# Mutations in a minibinder against a Bacillota nucleotidyltransferase domain

The binder covers a mostly helical surface of a nucleotidyltransferase domain-containing protein from Bacillota, where nonpolar and aromatic side chains lie among charged ones. It faces this surface mainly with its first and third helices.

Target sequence: MDLNQLIVQYRLRLVLIFGSYGTERFTSDSDLDIAYESEGTLSALEEPQLFFDRIFYFKKDRIDRVNLKKAGPLLAYEIACHARVLYQTDPESFLDFQLKASARYADTQFLREARKQWLNEQLER

Starting binder: SEKEDKKEAREIKKKIFKRFKSLMKFERKLEKNGFVSKEELDKLEKAVKKVQKELDKIKDLEELKKKAREYGDKIFKELRKIHEESEKQ

Predicted structure:
């Protein structure tokens, strides 16, 4: 199975690589960090876990796979900041992901700042 | 094919402009609540409007796809700067 077959079979709209893959720091012992998003909800039987190792010739336990629809706001933002696009269905798919991740991050930042201000007020005693 | 390319190009622009509109609406709400300065968002809005104007000039589909990626990165970098400034305050 190749990347194109995977995209069609799992209805992928976005496939990203992040971390050291494709850099000088990448070795045979490095993990491969892949993020992906489907157009719908994937069932447990549809999860593309085993097929990524065939495409990249990596063992399953060395591939860190992130389903972007399940990623928390901090991880999604980190990926939006540093990932490279392997595939996107439309030229705006990654931009759309980046803008959504930024909005989610800003929401958590707002809550984090309110908590810091409250905590600082307690400590000033 | 050329007619189909022009239709596809118009759809790409429409989607991107809609996303930028949603971005600015959200960021202005953050400004109203004091989490982002008006000055920062005025700079972002100016950058968004410039990108929209440049994208609107592009008629070739393949050039549009390439520039949409490039300009999207530019807007996202400006957005990252805003979030970093708000964390310092």
């Amino acid at each position: 199975m190749d990347l194109n077959q995977l995209i069609v079979q799992y209805r992928l709209r976005l496939v990203l690589i992040f971390g050291s893959y494709g850099t000088e720091r990448f070795t045979s012992d490095s993990d491969l960090d892949i993020a992906y998003e489907s157009e719908g909800t994937l069932s447990a039987l549809e999860e593309p876990q085993l097929f990524f190792d065939r495409i990249f010739y990596f063992k399953k336990d060395r591939i860190d796979r992130v389903n972007l629809k399940k990623a928390g706001p901090l991880l999604a933002y980190e990926i939006a900041c540093h990932a490279r696009v392997l595939y996107q269905t439309d030229p705006e798919s990654f931009l759309d992901f980046q803008l959504k991740a930024s909005a989610r991050y800003a929401d958590t930042q707002f809550l984090r700042e309110a908590r810091k201000q409250w905590l600082n007020e307690q400590l000033e005693r | 094919s050329e007619k189909e390319d022009k239709k596809e190009a118009r759809e790409i622009k429409k989607k991107i402009f809609k996303r930028f509109k949603s971005l600015m609406k959200f960021e202005r709400k953050l400004e109203k609540n004091g989490f982002v300065s008006k000055e920062e968002l005025d700079k972002l809005e100016k950058a968004v409007k410039k990108v929209q104007k440049e994208l609107d000039k592009i008629k070739d589909l393949e050039e549009l796809k390439k520039k949409a990626r490039e300009y999207g990165d530019k807007i996202f970098k400006e957005l990252r700067k805003i979030h970093e400034e708000s964390e310092k305050q």

All structures and outcomes here come from computational prediction, with no laboratory measurement. Each trial mutates the working design, the best binder so far, and is compared with it.

## Trial 1: I16N and R19H

In the binder's first helix, Ile16 grazes target Glu92, and Arg19 forms a salt bridge with target Asp96. With I16N and R19H, the binder is predicted to bind less strongly. The variant cannot be placed reliably. Histidine is shorter than arginine and mostly neutral, so a lost salt bridge is plausible, though I16N may also contribute.

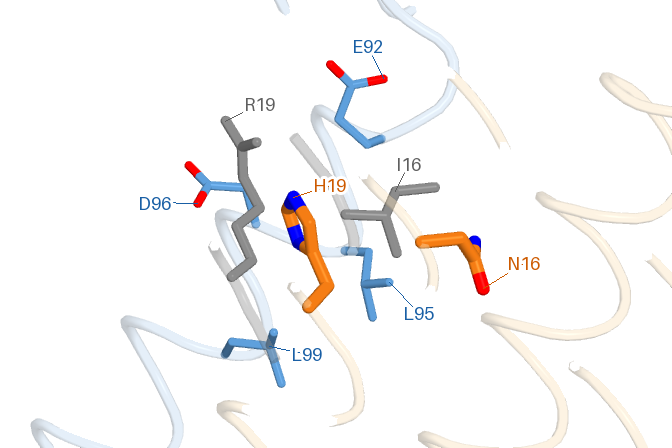
I16N and R19H near target Glu92, Leu95, Asp96 and Leu99, with old side chains gray, new ones orange and target residues blue. Only one of the repeated predictions is pictured each time, with dashes for its possible hydrogen bonds; the text counts only contacts that most of the models share.

## Trial 2: F76Y and R80A

In the third helix, binder Phe76 rests against target Ala80, Cys81 and Gln98, and binder Arg80 against Cys81. In the F76Y/R80A variant, the modelled association is weaker than in the working design. Its position on the target is uncertain. The added hydroxyl could crowd the ring's site, or alanine could leave Cys81 uncovered.

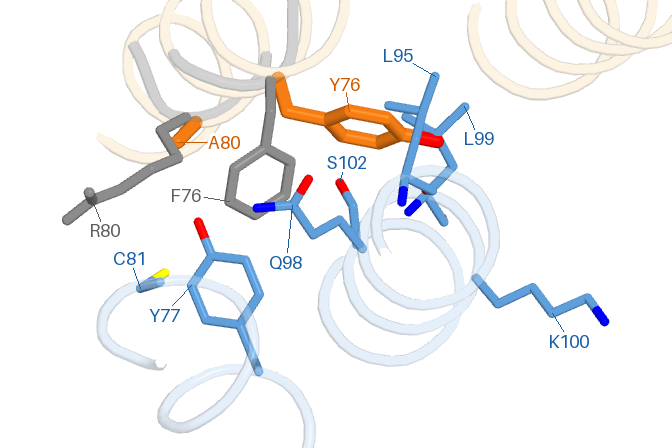
F76Y and R80A, laid onto the earlier design's pose, near target Tyr77, Cys81, Gln98 and Ser102.

## Trial 3: S86A

Binder Ser86, in the third helix, hydrogen bonds to target Gln109. Given S86A, predicted binding rises sharply, and the mutation is carried forward.

Ala86 makes no lasting target contact. Binder Ile16 settles against Glu92, while binder Leu79, His83 and Glu87 lose contacts with Ser102, Ala106 and Arg112, respectively. These shifts do not readily explain the gain. Alanine favors helices more than serine does and may steady this segment.

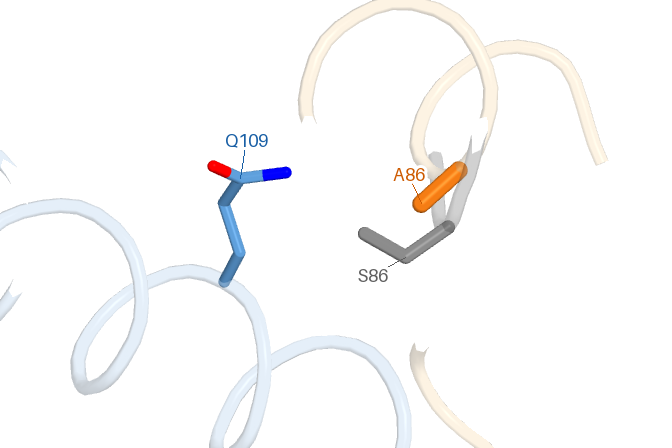
S86A beside target Gln109.

## Trial 4: I12K and K15H

In the first helix, binder Ile12 leans on target Pro91, and binder Lys15 forms a salt bridge with target Glu92. With I12K and K15H, computed affinity falls far below that of the working design. No dependable binding mode emerges. The pair puts a charge beside the nonpolar proline and removes one beside the glutamate, and either could be costly.

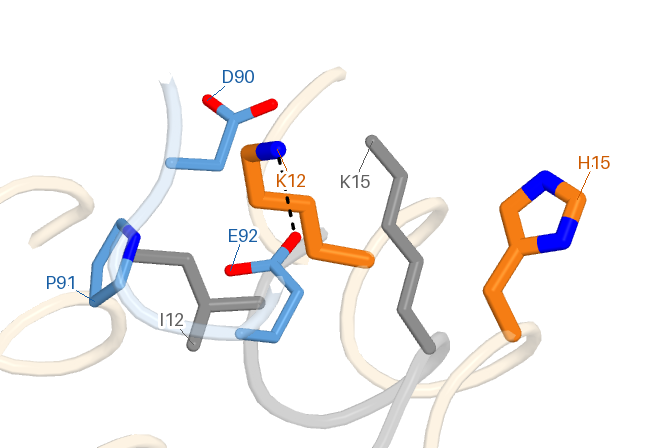
I12K and K15H near target Asp90, Pro91 and Glu92.

## Trial 5: F76E

F76E replaces the binder ring that lies against target Ala80, Cys81 and Gln98. The mutated binder is expected to bind much less strongly, and its placement is unresolved. Glutamate probably fails to fill the ring's space and brings a charge into a largely nonpolar site.

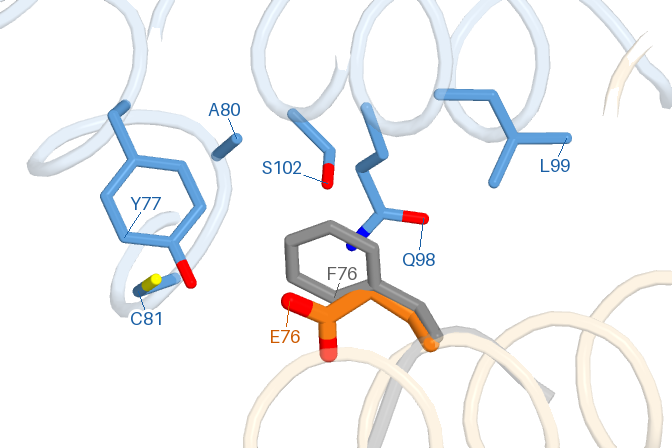
F76E, laid onto the earlier design's pose, near target Tyr77, Ala80, Cys81 and Gln98.

## Trial 6: E87N

Binder Glu87, near the end of the third helix, hydrogen bonds to target Tyr105 and Gln109. In the E87N variant, predicted binding is weaker. Asn87 still touches Gln109 but forms neither hydrogen bond. A neutral amide is probably a poorer acceptor here than a carboxylate.

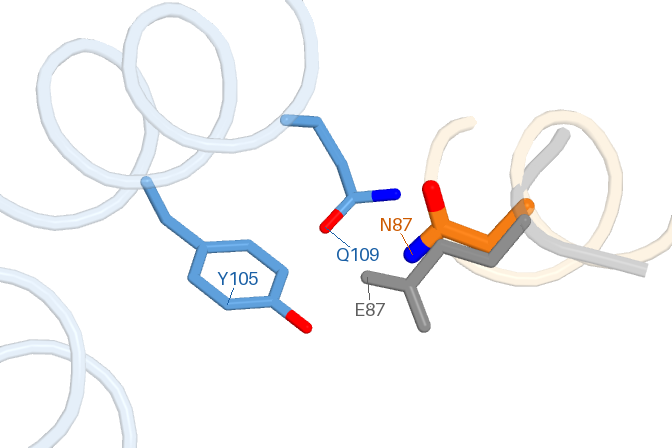
E87N near target Tyr105 and Gln109.

## Trial 7: F26D and F76Y

Binder Phe26, in the first helix, covers target Ala103, Ala106 and Asp107, while Phe76 occupies its site by Cys81. Given F26D and F76Y, modelled binding drops steeply. No reliable complex is obtained. Aspartate would remove the cover from the alanines and could repel Asp107, but F76Y has not been tried alone and may share the cost.

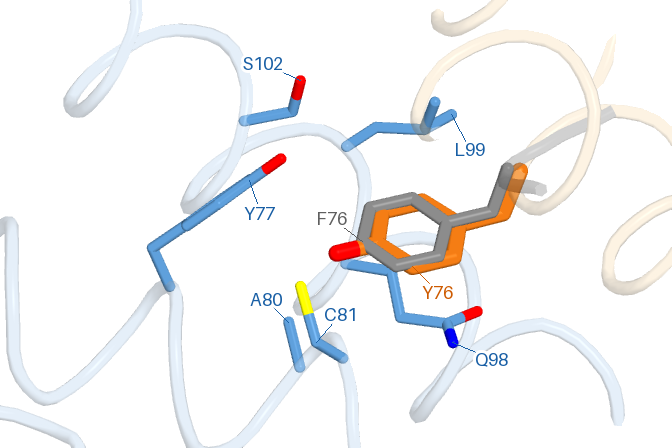
F76Y near target Tyr77, Ala80, Cys81 and Gln98.

## Trial 8: R19A

Binder Arg19 pairs with target Asp96 and lies along Leu99 and Lys100, close to the lysine's like charge. With R19A, predicted affinity is greatly decreased. Ala19 only brushes Leu99. The salt bridge and the long side chain's nonpolar contact apparently outweigh any repulsion from Lys100.

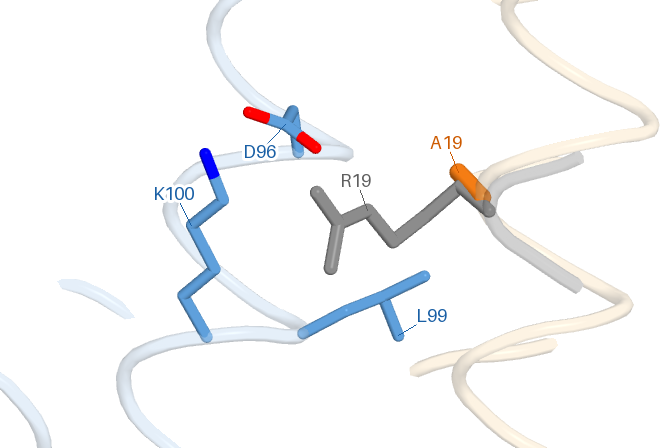
R19A near target Asp96, Leu99 and Lys100.

## Trial 9: F76V and L79H

Binder Phe76 sits against target Ala80, Cys81 and Gln98, and a turn further on, Leu79 lightly contacts target Leu99 and Ser102. With F76V and L79H, the binder is predicted to bind far less strongly. Its orientation is undetermined. Valine may be too small for the ring's site, and histidine adds polarity nearby, but their effects cannot be separated.

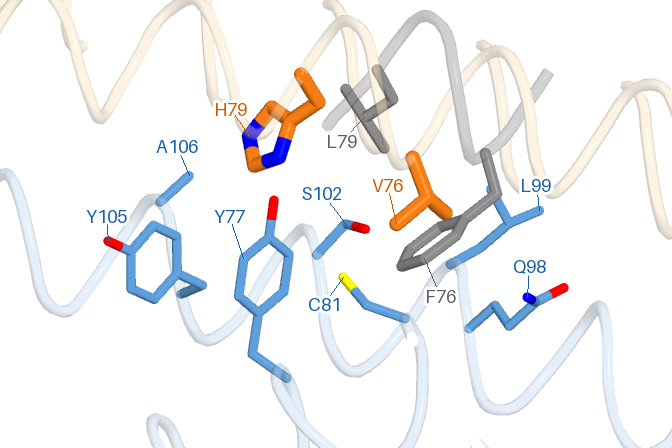
F76V and L79H near target Cys81, Gln98, Leu99 and Ser102.

## Trial 10: K15L and R80Q

Binder Lys15 pairs with target Glu92, and binder Arg80 rests on target Cys81. In the K15L/R80Q variant, the computed association is much weaker. The prediction gives no trustworthy arrangement. Leucine cannot form the salt bridge, and glutamine has less reach than arginine, so either helix may lose its hold.

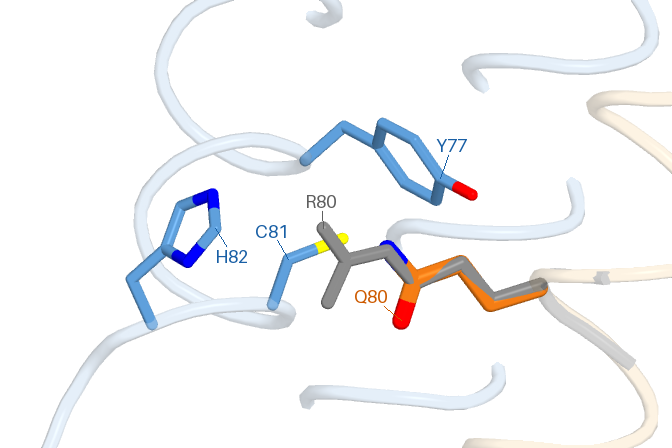
R80Q near target Tyr77, Cys81 and His82.

## Trial 11: F35L

Binder Phe35, in a loop, contacts target Phe110 and Glu113. Given F35L, predicted binding stays about level, and the working design keeps Phe35. Leu35 preserves both contacts, although binder Arg19 slips off Leu99. A sizeable nonpolar side chain seems sufficient here, with or without a ring.

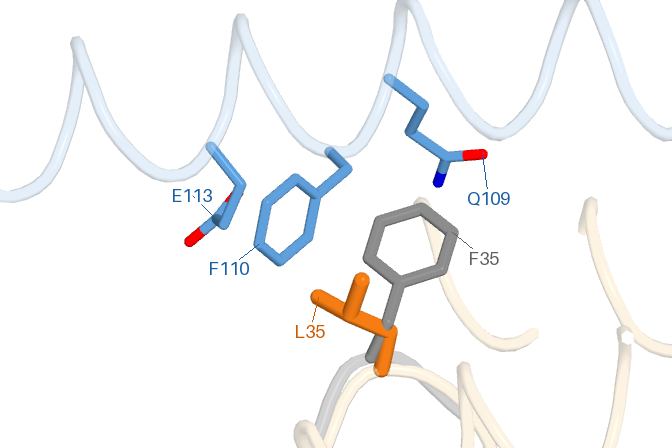
F35L near target Gln109, Phe110 and Glu113.

## Trial 12: F20Q and N33I

In the first helix, binder Phe20 meets target Leu95, and binder Asn33 meets target Phe110. With F20Q and N33I, modelled affinity is greatly reduced. The variant has no well-defined position. Glutamine may be a poor partner for Leu95, while branched isoleucine could distort the helix near its end.

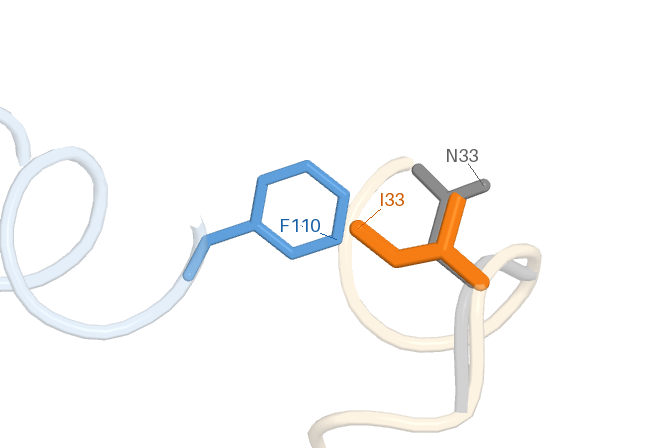
N33I, laid onto the earlier design's pose, beside target Phe110.

## Trial 13: R19H and F35V

Binder Arg19 forms the salt bridge to target Asp96, and binder Phe35 touches target Phe110 and Glu113. With R19H and F35V, the binder is expected to bind much less strongly. Its contacts cannot be assigned reliably. Losing the arginine is a likely cause, given the result for R19A, although valine may also be too short for the loop contact.

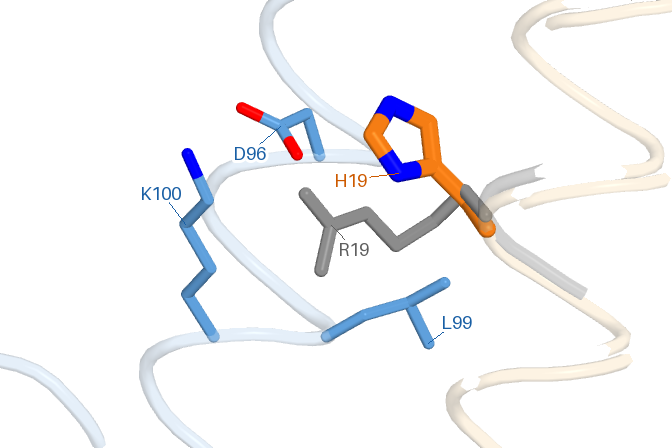
R19H near target Asp96, Leu99 and Lys100.

## Trial 14: K15R and L30R

In the first helix, binder Lys15 pairs with target Glu92, and binder Leu30 just reaches target Ala106. In the K15R/L30R variant, predicted binding is stronger, and both mutations join S86A in the working design.

Arg15 forms salt bridges with Asp90 as well as Glu92, and Arg30 lies against Ala106. Binder Leu79 and His83 also gain contact with Ser102. Arginine's broad charged group may suit the neighboring acids, and its long stem may cover Ala106 better, but neither mutation can be credited alone.

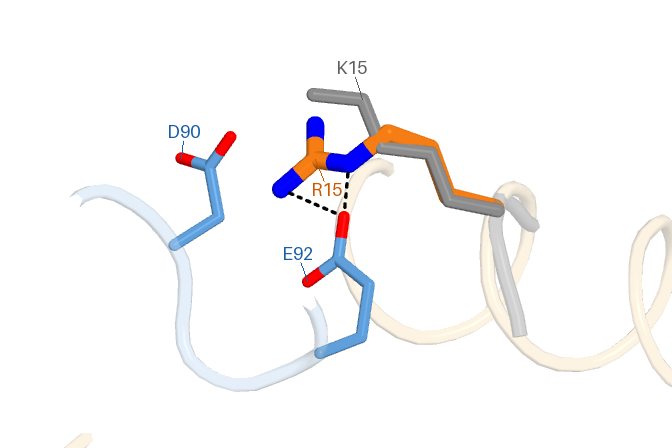
K15R near target Asp90 and Glu92.

## Trial 15: R80L

Binder Arg80 now both rests on target Cys81 and hydrogen bonds to its backbone. Given R80L, computed binding drops. Leu80 contacts Tyr77 and Cys81 but cannot make the hydrogen bond. Binder Phe76 also loses contact with Tyr77, and Leu79 with Ser102. Nonpolar contact alone seems not to replace arginine's combination of reach and hydrogen bonding.

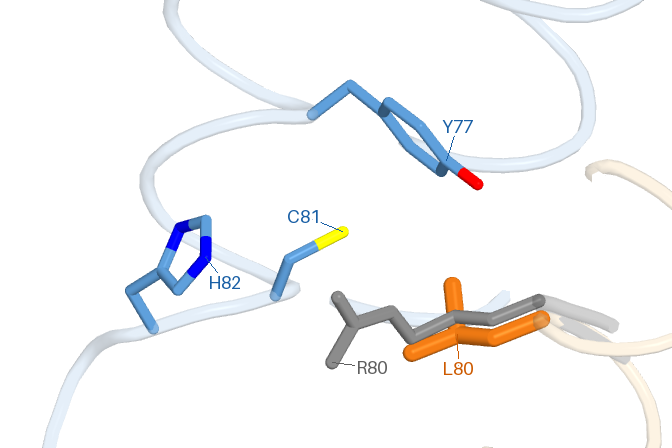
R80L near target Tyr77, Cys81 and His82.

## Trial 16: R19F and R80Y

Binder Arg19 and Arg80 engage target Asp96 and the Cys81 backbone, respectively. With R19F and R80Y, predicted affinity is far lower. The variant finds no convincing placement. Rings retain bulk but lack arginine's charge and flexibility, so both polar interactions are probably compromised.

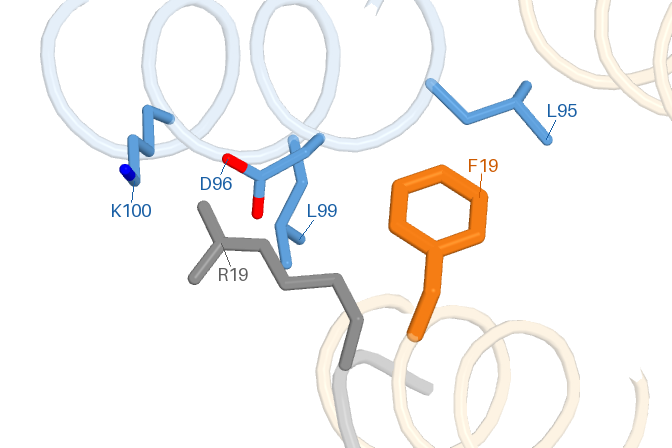
R19F near target Leu95, Asp96, Leu99 and Lys100.

## Trial 17: Y71L and E87D

In the third helix, binder Tyr71 has no persistent target contact, and binder Glu87 hydrogen bonds to target Tyr105. With Y71L and E87D, the binder is predicted to bind more strongly, and both mutations are retained.

Asp87 keeps the Tyr105 bond and adds a salt bridge with Arg112 and a backbone hydrogen bond with Lys116. Binder His83 gains contact with Tyr77 and Tyr105, and trades its packing against Ser102 for a hydrogen bond to that residue's backbone. Binder Phe26 leaves Asp107, and Leu79 leaves Ser102. The shorter acid may seat the helix better while keeping the charge that asparagine lacked. Leu71 stays clear of the target, but could contribute through the binder's fold.

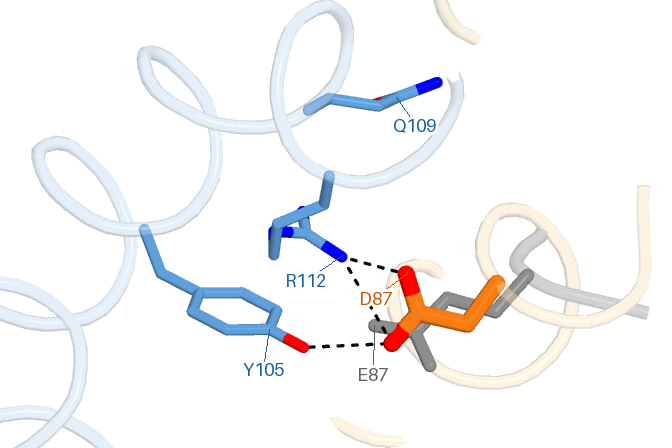
E87D near target Tyr105, Gln109 and Arg112.

## The best design

The best design carries K15R, L30R, Y71L, S86A and E87D. It is predicted to bind far more strongly than the starting binder, with a confidently modelled interface.

Final binder: SEKEDKKEAREIKKRIFKRFKSLMKFERKREKNGFVSKEELDKLEKAVKKVQKELDKIKDLEELKKKARELGDKIFKELRKIHEEADKQ

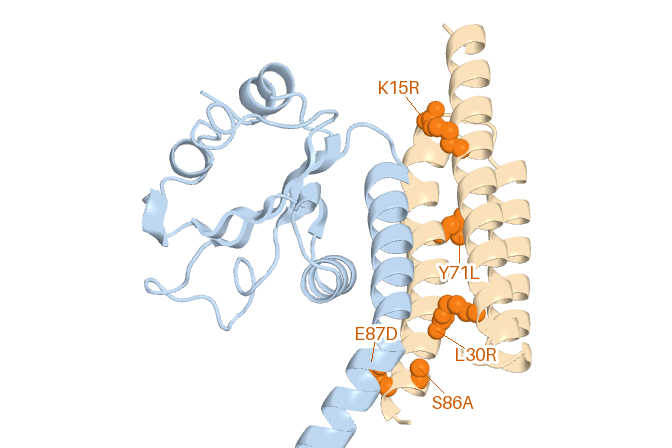
The final complex, with the target pale blue, the binder pale orange and side chains that differ from the start as orange spheres.

## What this target wants from a binder

The predictions favor positive charge on the binder's first helix, facing the target's acids. Arg19 pairs with Asp96 and is supported by a single-mutation trial. Arg15 spans Asp90 and Glu92, and Arg30 covers Ala106 and hydrogen bonds to Gln109 in the final model, although these arginines were tested only together.

Nonpolar side chains are favored at the center, notably binder Phe76 against target Tyr77, Ala80, Cys81 and Gln98. Binder Ile12, Phe20 and Phe26 cover target Pro91, Leu95 and the Ala103/Ala106 patch, but their individual importance is less certain because each was mutated only in a pair.

Further along the third helix, the predictions favor Arg80 for its hydrogen bond to the Cys81 backbone, alanine over serine at 86, and an acid at 87 facing Tyr105 and Arg112. Binder His83 adds contacts with target Tyr77 and Ser102 but was never varied. Loop position 35 tolerates leucine.

The predictions argue against removing the arginine at 19 or 80, placing an acid at 76, or replacing the acid at 87 with asparagine. More tentatively, they also disfavor polar replacements for the nonpolar residues at 12, 20 and 26.